# Side-chain swaps in a minibinder for a DUF402 protein

Our target was a bacterial DUF402 domain-containing protein.

Target sequence: MSEPGRVAIHYRRPPDRLRVYDQRVVLEREDVIVTLSEPVELRHPMTLDETVMLEQDSIVVWFTFPGLWHDIGRFHRADGTFSGLYANILTPVRIDGRRWDTTDLYLDVWWPPGAPIRVLDEDELEDALAAGHIDEARASRAREEAVRIVDLAVDGRWPPPVVKEWTLARALNAVDGSGRGAD

Starting minibinder: MKYLLIGVIKNKNPTEEEIEKGKKEFQKEVKEYLKKNGLSKKASFKEIIKNEKTGRVFFLYSVDS

Nothing here was measured at the bench: the structures and all effects on binding are computed predictions.

## The first strand and the contacts around target Asp151

We began with two swaps on the binder's first strand, tyrosine 3 to phenylalanine and leucine 5 to methionine. Predicted affinity fell. Tyr3 had rested against the target's Leu48, Asp49, Arg118 and Leu120, with a hydrogen bond to Asp49. Phenylalanine, lacking the hydroxyl, lost touch with that aspartate, which bonded to binder Tyr33 instead. Leu5 had leaned on target Pro116, whereas methionine only grazed target Arg118. Either loss could have mattered, and the starting design remained the incumbent, our best so far.

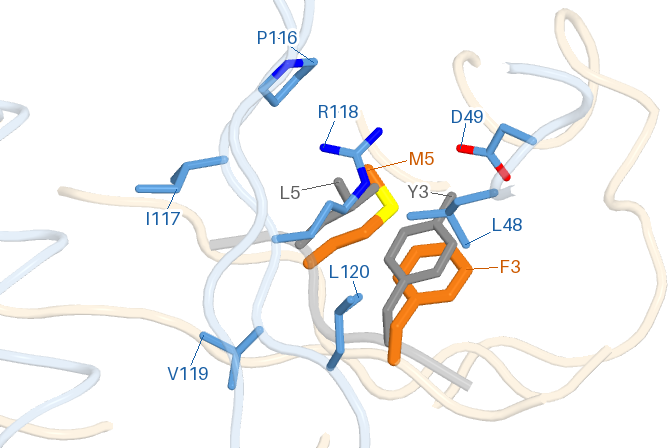
Tyrosine 3 to phenylalanine and leucine 5 to methionine near target Asp49, Pro116 and Arg118, with old side chains gray, new ones orange and target residues blue. Only one of the repeated predictions is pictured each time, with dashes for its possible hydrogen bonds; the discussion ignores those that don't recur across predictions.

The next variant combined leucine 4 to lysine with arginine 56 to tyrosine, and it scored far below the incumbent. Leu4 had paired its backbone with target Val119 while lying against that valine and Glu122. Arg56, on the third strand, had formed salt bridges with target Asp151 and Asp155. The variant could not be placed reliably, so we can only suspect the new charge beside a valine, the missing charge beside two acids, or both.

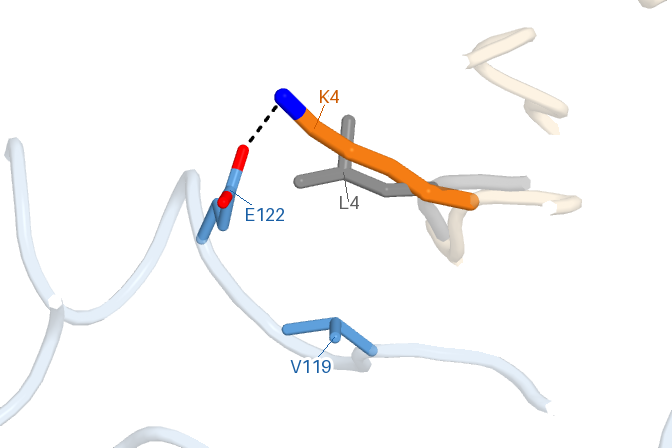
Leucine 4 to lysine, beside target Val119 and Glu122.

Glutamate 52 to lysine with arginine 56 to histidine was predicted to be very damaging. Position 52, in a binder loop, made no lasting contact either way. His56 still hydrogen-bonded to target Asp151, but the salt bridges and a contact with target Val154 were gone. A shorter, mostly neutral side chain probably served this acidic patch poorly, though the two swaps were not separated.

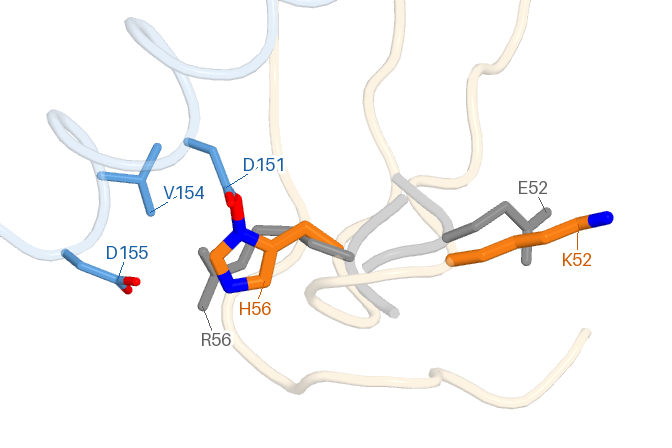
Arginine 56 to histidine and glutamate 52 to lysine, with target Asp151, Val154 and Asp155.

Then came asparagine 51 to leucine and serine 65 to aspartate, which left predicted affinity about level. On the second strand, Asn51 had touched target Val147 and hydrogen-bonded to Asp151. Leucine lay against both without that bond. Binder Thr54 also let go of Asp151, while binder Lys10 reached target Val154, and position 65 stayed out of the interface. Gains and losses may have cancelled, and neither swap was kept.

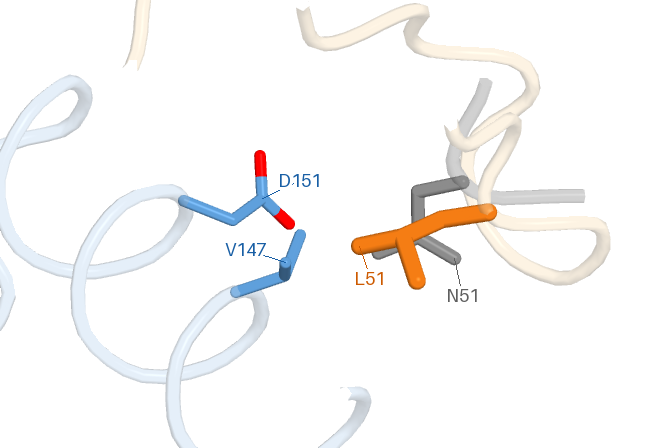
Asparagine 51 to leucine, next to target Val147 and Asp151.

Back on the first strand, tyrosine 3 to phenylalanine with leucine 4 to isoleucine was expected to reduce affinity sharply. No dependable model of the complex emerged. Phenylalanine could not supply the hydroxyl for target Asp49, and isoleucine, which branches closer to the backbone, may have fitted less well by target Val119. Even swaps that look conservative can alter both bonding and shape.

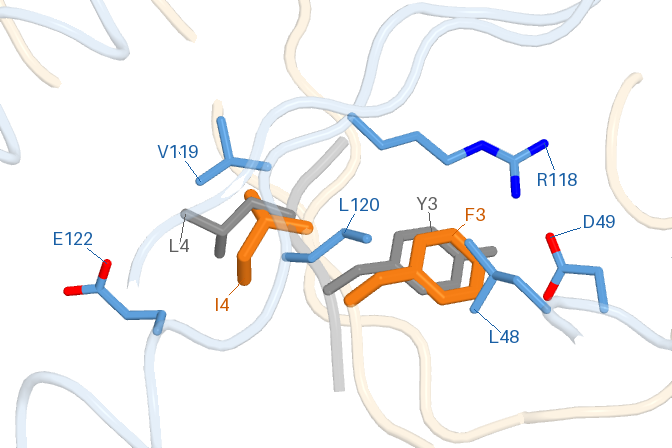
Tyrosine 3 to phenylalanine and leucine 4 to isoleucine, near target Asp49, Val119 and Glu122.

A single swap followed on the third strand, phenylalanine 58 to histidine, and predicted affinity rose. Phe58 had sat against Val147, Val150 and Asp151 of a target helix. Histidine gave up Val150 but kept the other two and added a hydrogen bond to Asp151. A polar ring plausibly suited this border between valines and an acid. Binder Asn51 and Thr54 lost their own bonds to that aspartate, and binder Lys10 met target Val154. This variant became the incumbent.

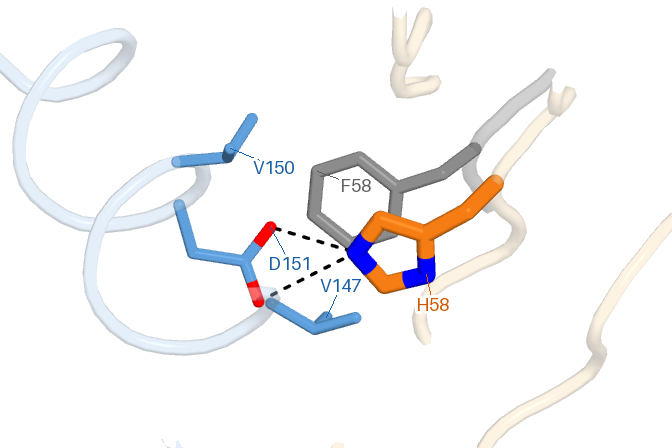
Phenylalanine 58 to histidine, facing target Val147, Val150 and Asp151.

## The first strand and the loop beyond it

With His58 carried forward, tyrosine 3 to arginine plus leucine 5 to aspartate was predicted to bind far worse. The old side chains had covered a largely nonpolar surface that included target Leu48, Leu120 and Pro116. Charged groups are costly to pull out of water onto such a surface, a possible explanation, although the variant's placement was too uncertain to reveal new contacts.

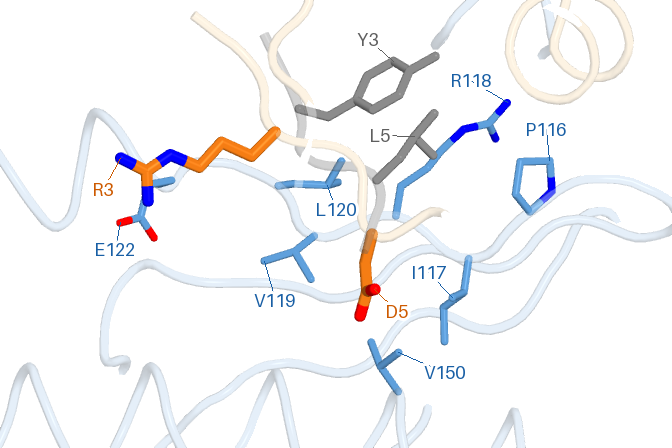
Tyrosine 3 to arginine and leucine 5 to aspartate, overlaid on the earlier design's pose near target Pro116, Arg118 and Leu120.

Leucine 5 to isoleucine with lysine 10 to proline scored about the same as the incumbent, which stayed in place. Isoleucine preserved the contact with target Pro116. In the loop, proline gave up lysine's contact with target Val154, while binder Lys2 gained a backbone hydrogen bond to target Asp121. Lys10 therefore seemed dispensable, at least in this combination.

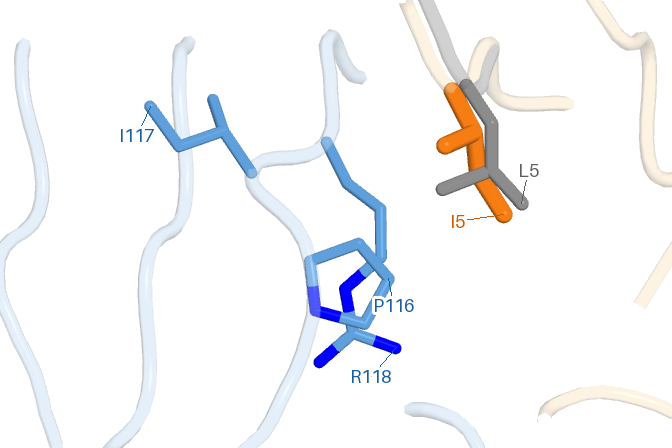
Leucine 5 to isoleucine, alongside target Pro116, Ile117 and Arg118.

What about lysine 10 to tryptophan on its own? Predicted affinity fell steeply. Both side chains touched target Val154, so the contacts did not explain the drop. The larger ring found no additional partner on the target.

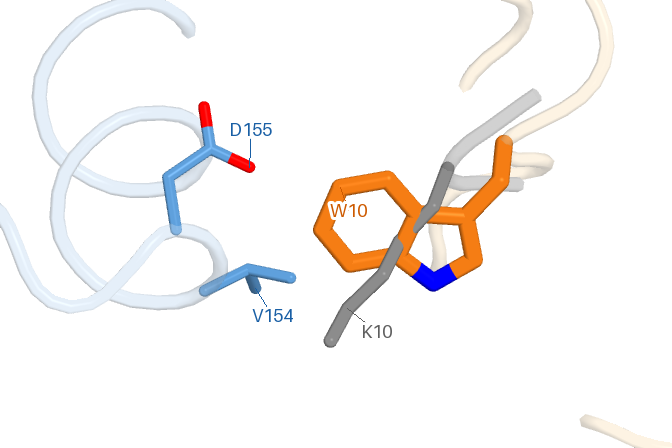
Lysine 10 to tryptophan, by target Val154 and Asp155.

Methionine 1 to tyrosine, paired with arginine 56 to threonine, was expected to reduce affinity greatly. Met1 had touched only target Leu48, and tyrosine extended that to Leu120 and Asp121, hydrogen-bonding to the latter. Thr56, however, lost arginine's contact with target Asp151 and its salt bridge to Asp155. The likeliest reading is that the loss at the helix outweighed anything gained at the tip of the strand.

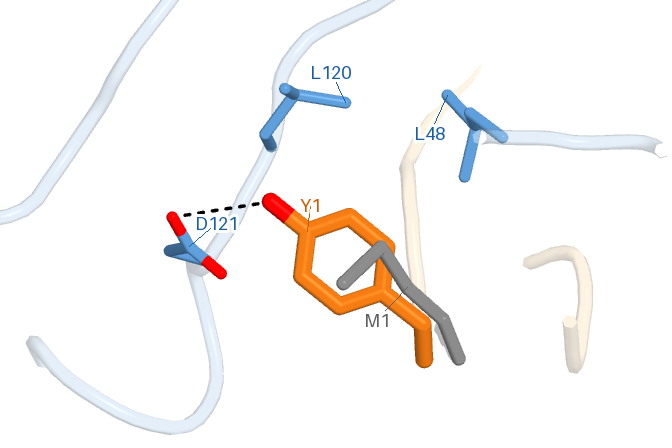
Methionine 1 to tyrosine, among target Leu48, Leu120 and Asp121.

Next, leucine 5 to alanine accompanied lysine 10 to tryptophan, and the pair scored far below the incumbent. Alanine no longer reached target Pro116, Trp10 again lay on target Val154, and binder Leu39 picked up target Glu50. Since the tryptophan alone had already caused a large predicted loss, we could not tell what the alanine cost.

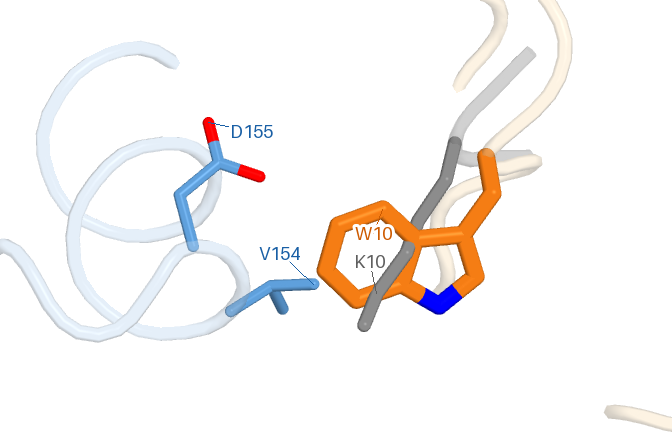
The lysine 10 to tryptophan swap of this pair, with target Val154 and Asp155.

Leucine 4 to alanine came alone, and it was predicted to be severely damaging. The backbone hydrogen bond to target Val119 survived, but the contact with target Glu122 disappeared. Backbone pairing was apparently not enough here. Leucine's bulk may have filled out the interface or steadied the binder's own strand.

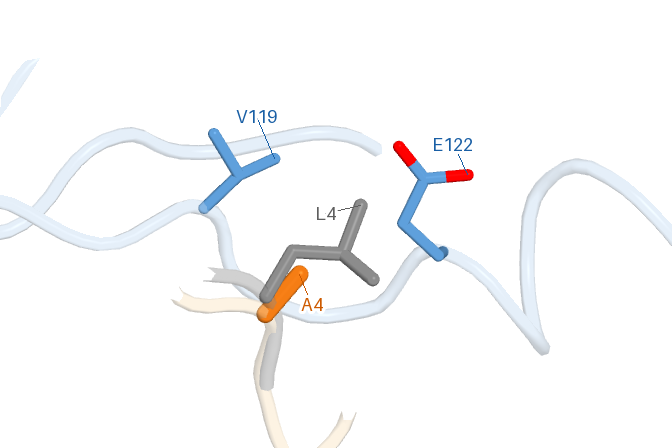
Leucine 4 to alanine, opposite target Val119 and Glu122.

## The second strand and the target helix

Asparagine 11 to lysine together with asparagine 51 to leucine was expected to enhance affinity, and both swaps entered the incumbent. Loop position 11 had no stable target contact before or after. Leu51 settled against target Val147 and Asp151, binder Ile6 and Ile49 also reached Val147, and binder Glu47 formed a salt bridge with target Arg143.

Why had the earlier variant with Leu51 made no headway? There, leucine had displaced a hydrogen-bonding asparagine. Once His58 was present, Asn51 was idle, so replacing it may have cost nothing. The partner swaps also differed, however, and Lys11 may have contributed.

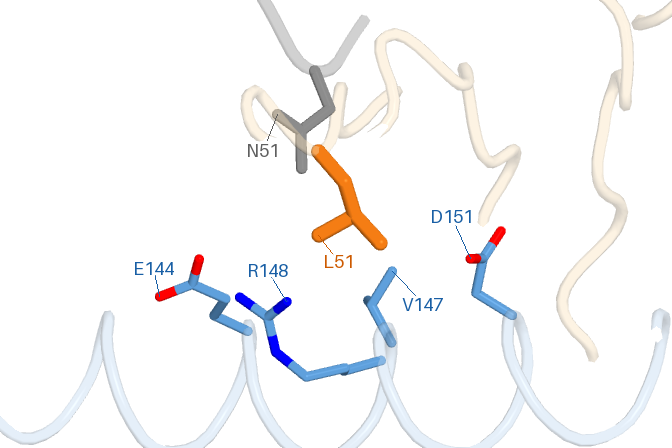
Asparagine 51 to leucine, along target Glu144, Val147, Arg148 and Asp151.

On that background we saw isoleucine 49 to phenylalanine with lysine 53 to glutamate, a variant predicted to bind better. Ile49 had touched target Val147, and the larger ring spanned both that valine and Glu144. In the binder's loop, Lys53 had found no steady partner, whereas glutamate made a salt bridge with target Arg148. Binder Ile6 and Leu51 slipped off Val147. Broader packing and complementary charge could each have helped, and the two swaps went forward together.

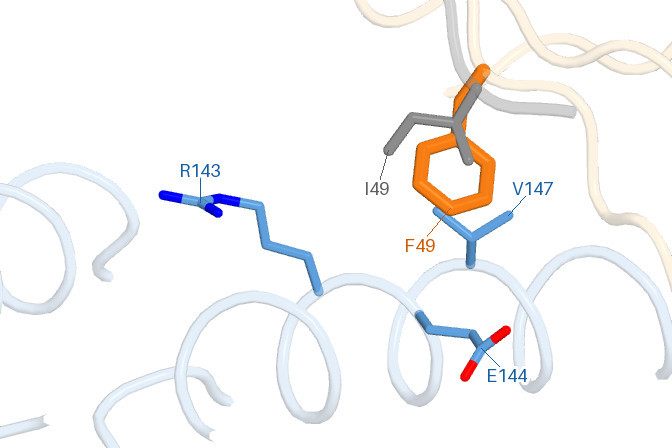
Isoleucine 49 to phenylalanine, near target Arg143, Glu144 and Val147.

## Across the binder's sheet and helix

On the third strand, serine 62 to isoleucine and aspartate 64 to serine were predicted to be tolerated, with no clear gain. Neither position engaged the target before or after. A close approach between two acids, binder Glu47 and target Glu122, disappeared without evident benefit, and the incumbent stood.

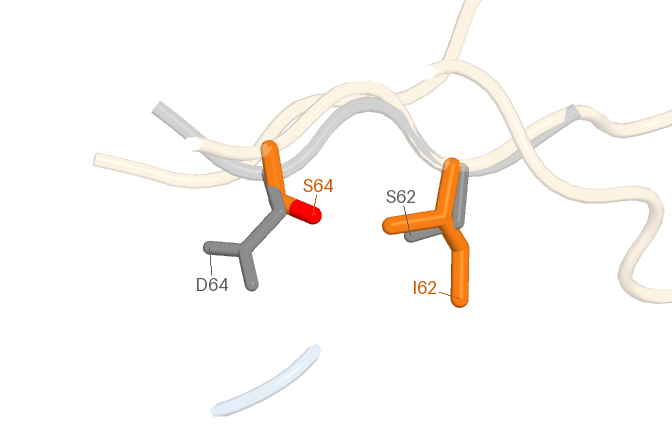
Serine 62 to isoleucine and aspartate 64 to serine, with no target residue near enough to draw.

With isoleucine 6 to phenylalanine and arginine 56 to glycine, predicted affinity fell a long way. On the first strand, Ile6 had touched target Val150, and phenylalanine added Val119 and Val147. But glycine abandoned the salt bridges to target Asp151 and Asp155, and binder His58 lost its hydrogen bond to Asp151. Extra packing again seemed unable to make up for the arginine, though glycine might also have loosened the strand, or the new ring crowded its neighbors.

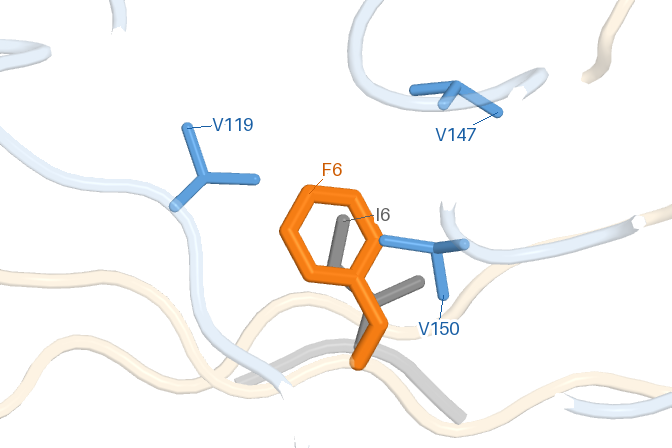
Isoleucine 6 to phenylalanine, amid target Val119, Val147 and Val150.

Leucine 5 to isoleucine with tyrosine 33 to glutamate scored roughly level with the incumbent and was not adopted. This time Ile5 left target Pro116 and merely brushed Ile117 and Arg118. On the binder's helix, Glu33 kept tyrosine's contact with Pro116 but lost its hydrogen bond to Arg118. Neither lost contact appeared essential in this setting.

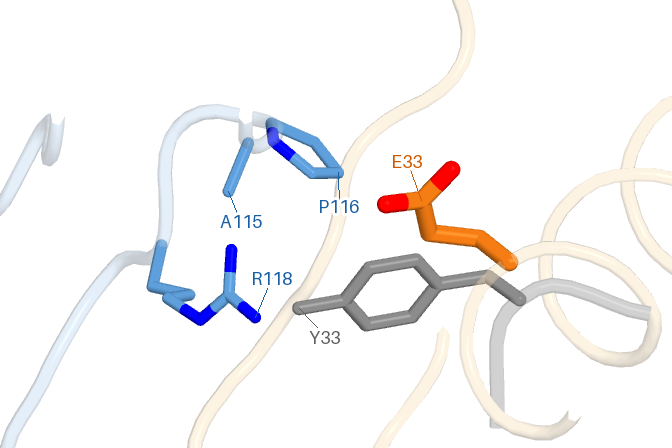
Tyrosine 33 to glutamate, beside target Ala115, Pro116 and Arg118.

## The interface as a whole

The best design overall carried five swaps: asparagine 11 to lysine, isoleucine 49 to phenylalanine, asparagine 51 to leucine, lysine 53 to glutamate and phenylalanine 58 to histidine. It was predicted to bind far better than the start, with a confidently modelled interface.

Final minibinder: MKYLLIGVIKKKNPTEEEIEKGKKEFQKEVKEYLKKNGLSKKASFKEIFKLEETGRVHFLYSVDS

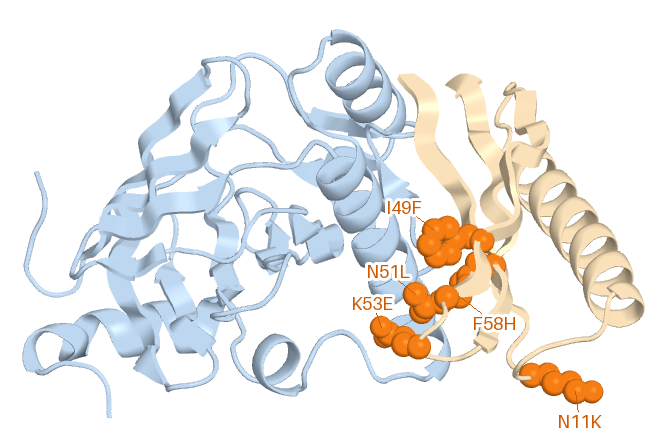
The final complex, with the target pale blue, the binder pale orange and the side chains that differ from the start as orange spheres.

So what did this target want? Along its exposed strand, the predictions favored backbone pairing with target Val119, supported by leucine at binder position 4. They also favored keeping binder Tyr3, whose ring covered target Leu48 and Leu120 while it bonded to Asp49, though it was never swapped alone. Binder positions 5 and 33 allowed some latitude.

Along the target helix, the predictions favored packing combined with matched polarity. The clearest case was a hydrogen-bonding histidine at binder position 58, facing target Asp151. Paired swaps supported an aromatic ring at binder position 49 over target Val147, leucine at 51 once His58 was present, and an acid at 53 opposite target Arg148. Binder Arg56 supplied a long, positive side chain for target Asp151 and Asp155, and every variant without it scored far lower, although each carried a second swap.

The predictions argued against shrinking binder Leu4, placing tryptophan at position 10, charging positions 3 and 5 together, or giving up Arg56 in exchange for more packing elsewhere.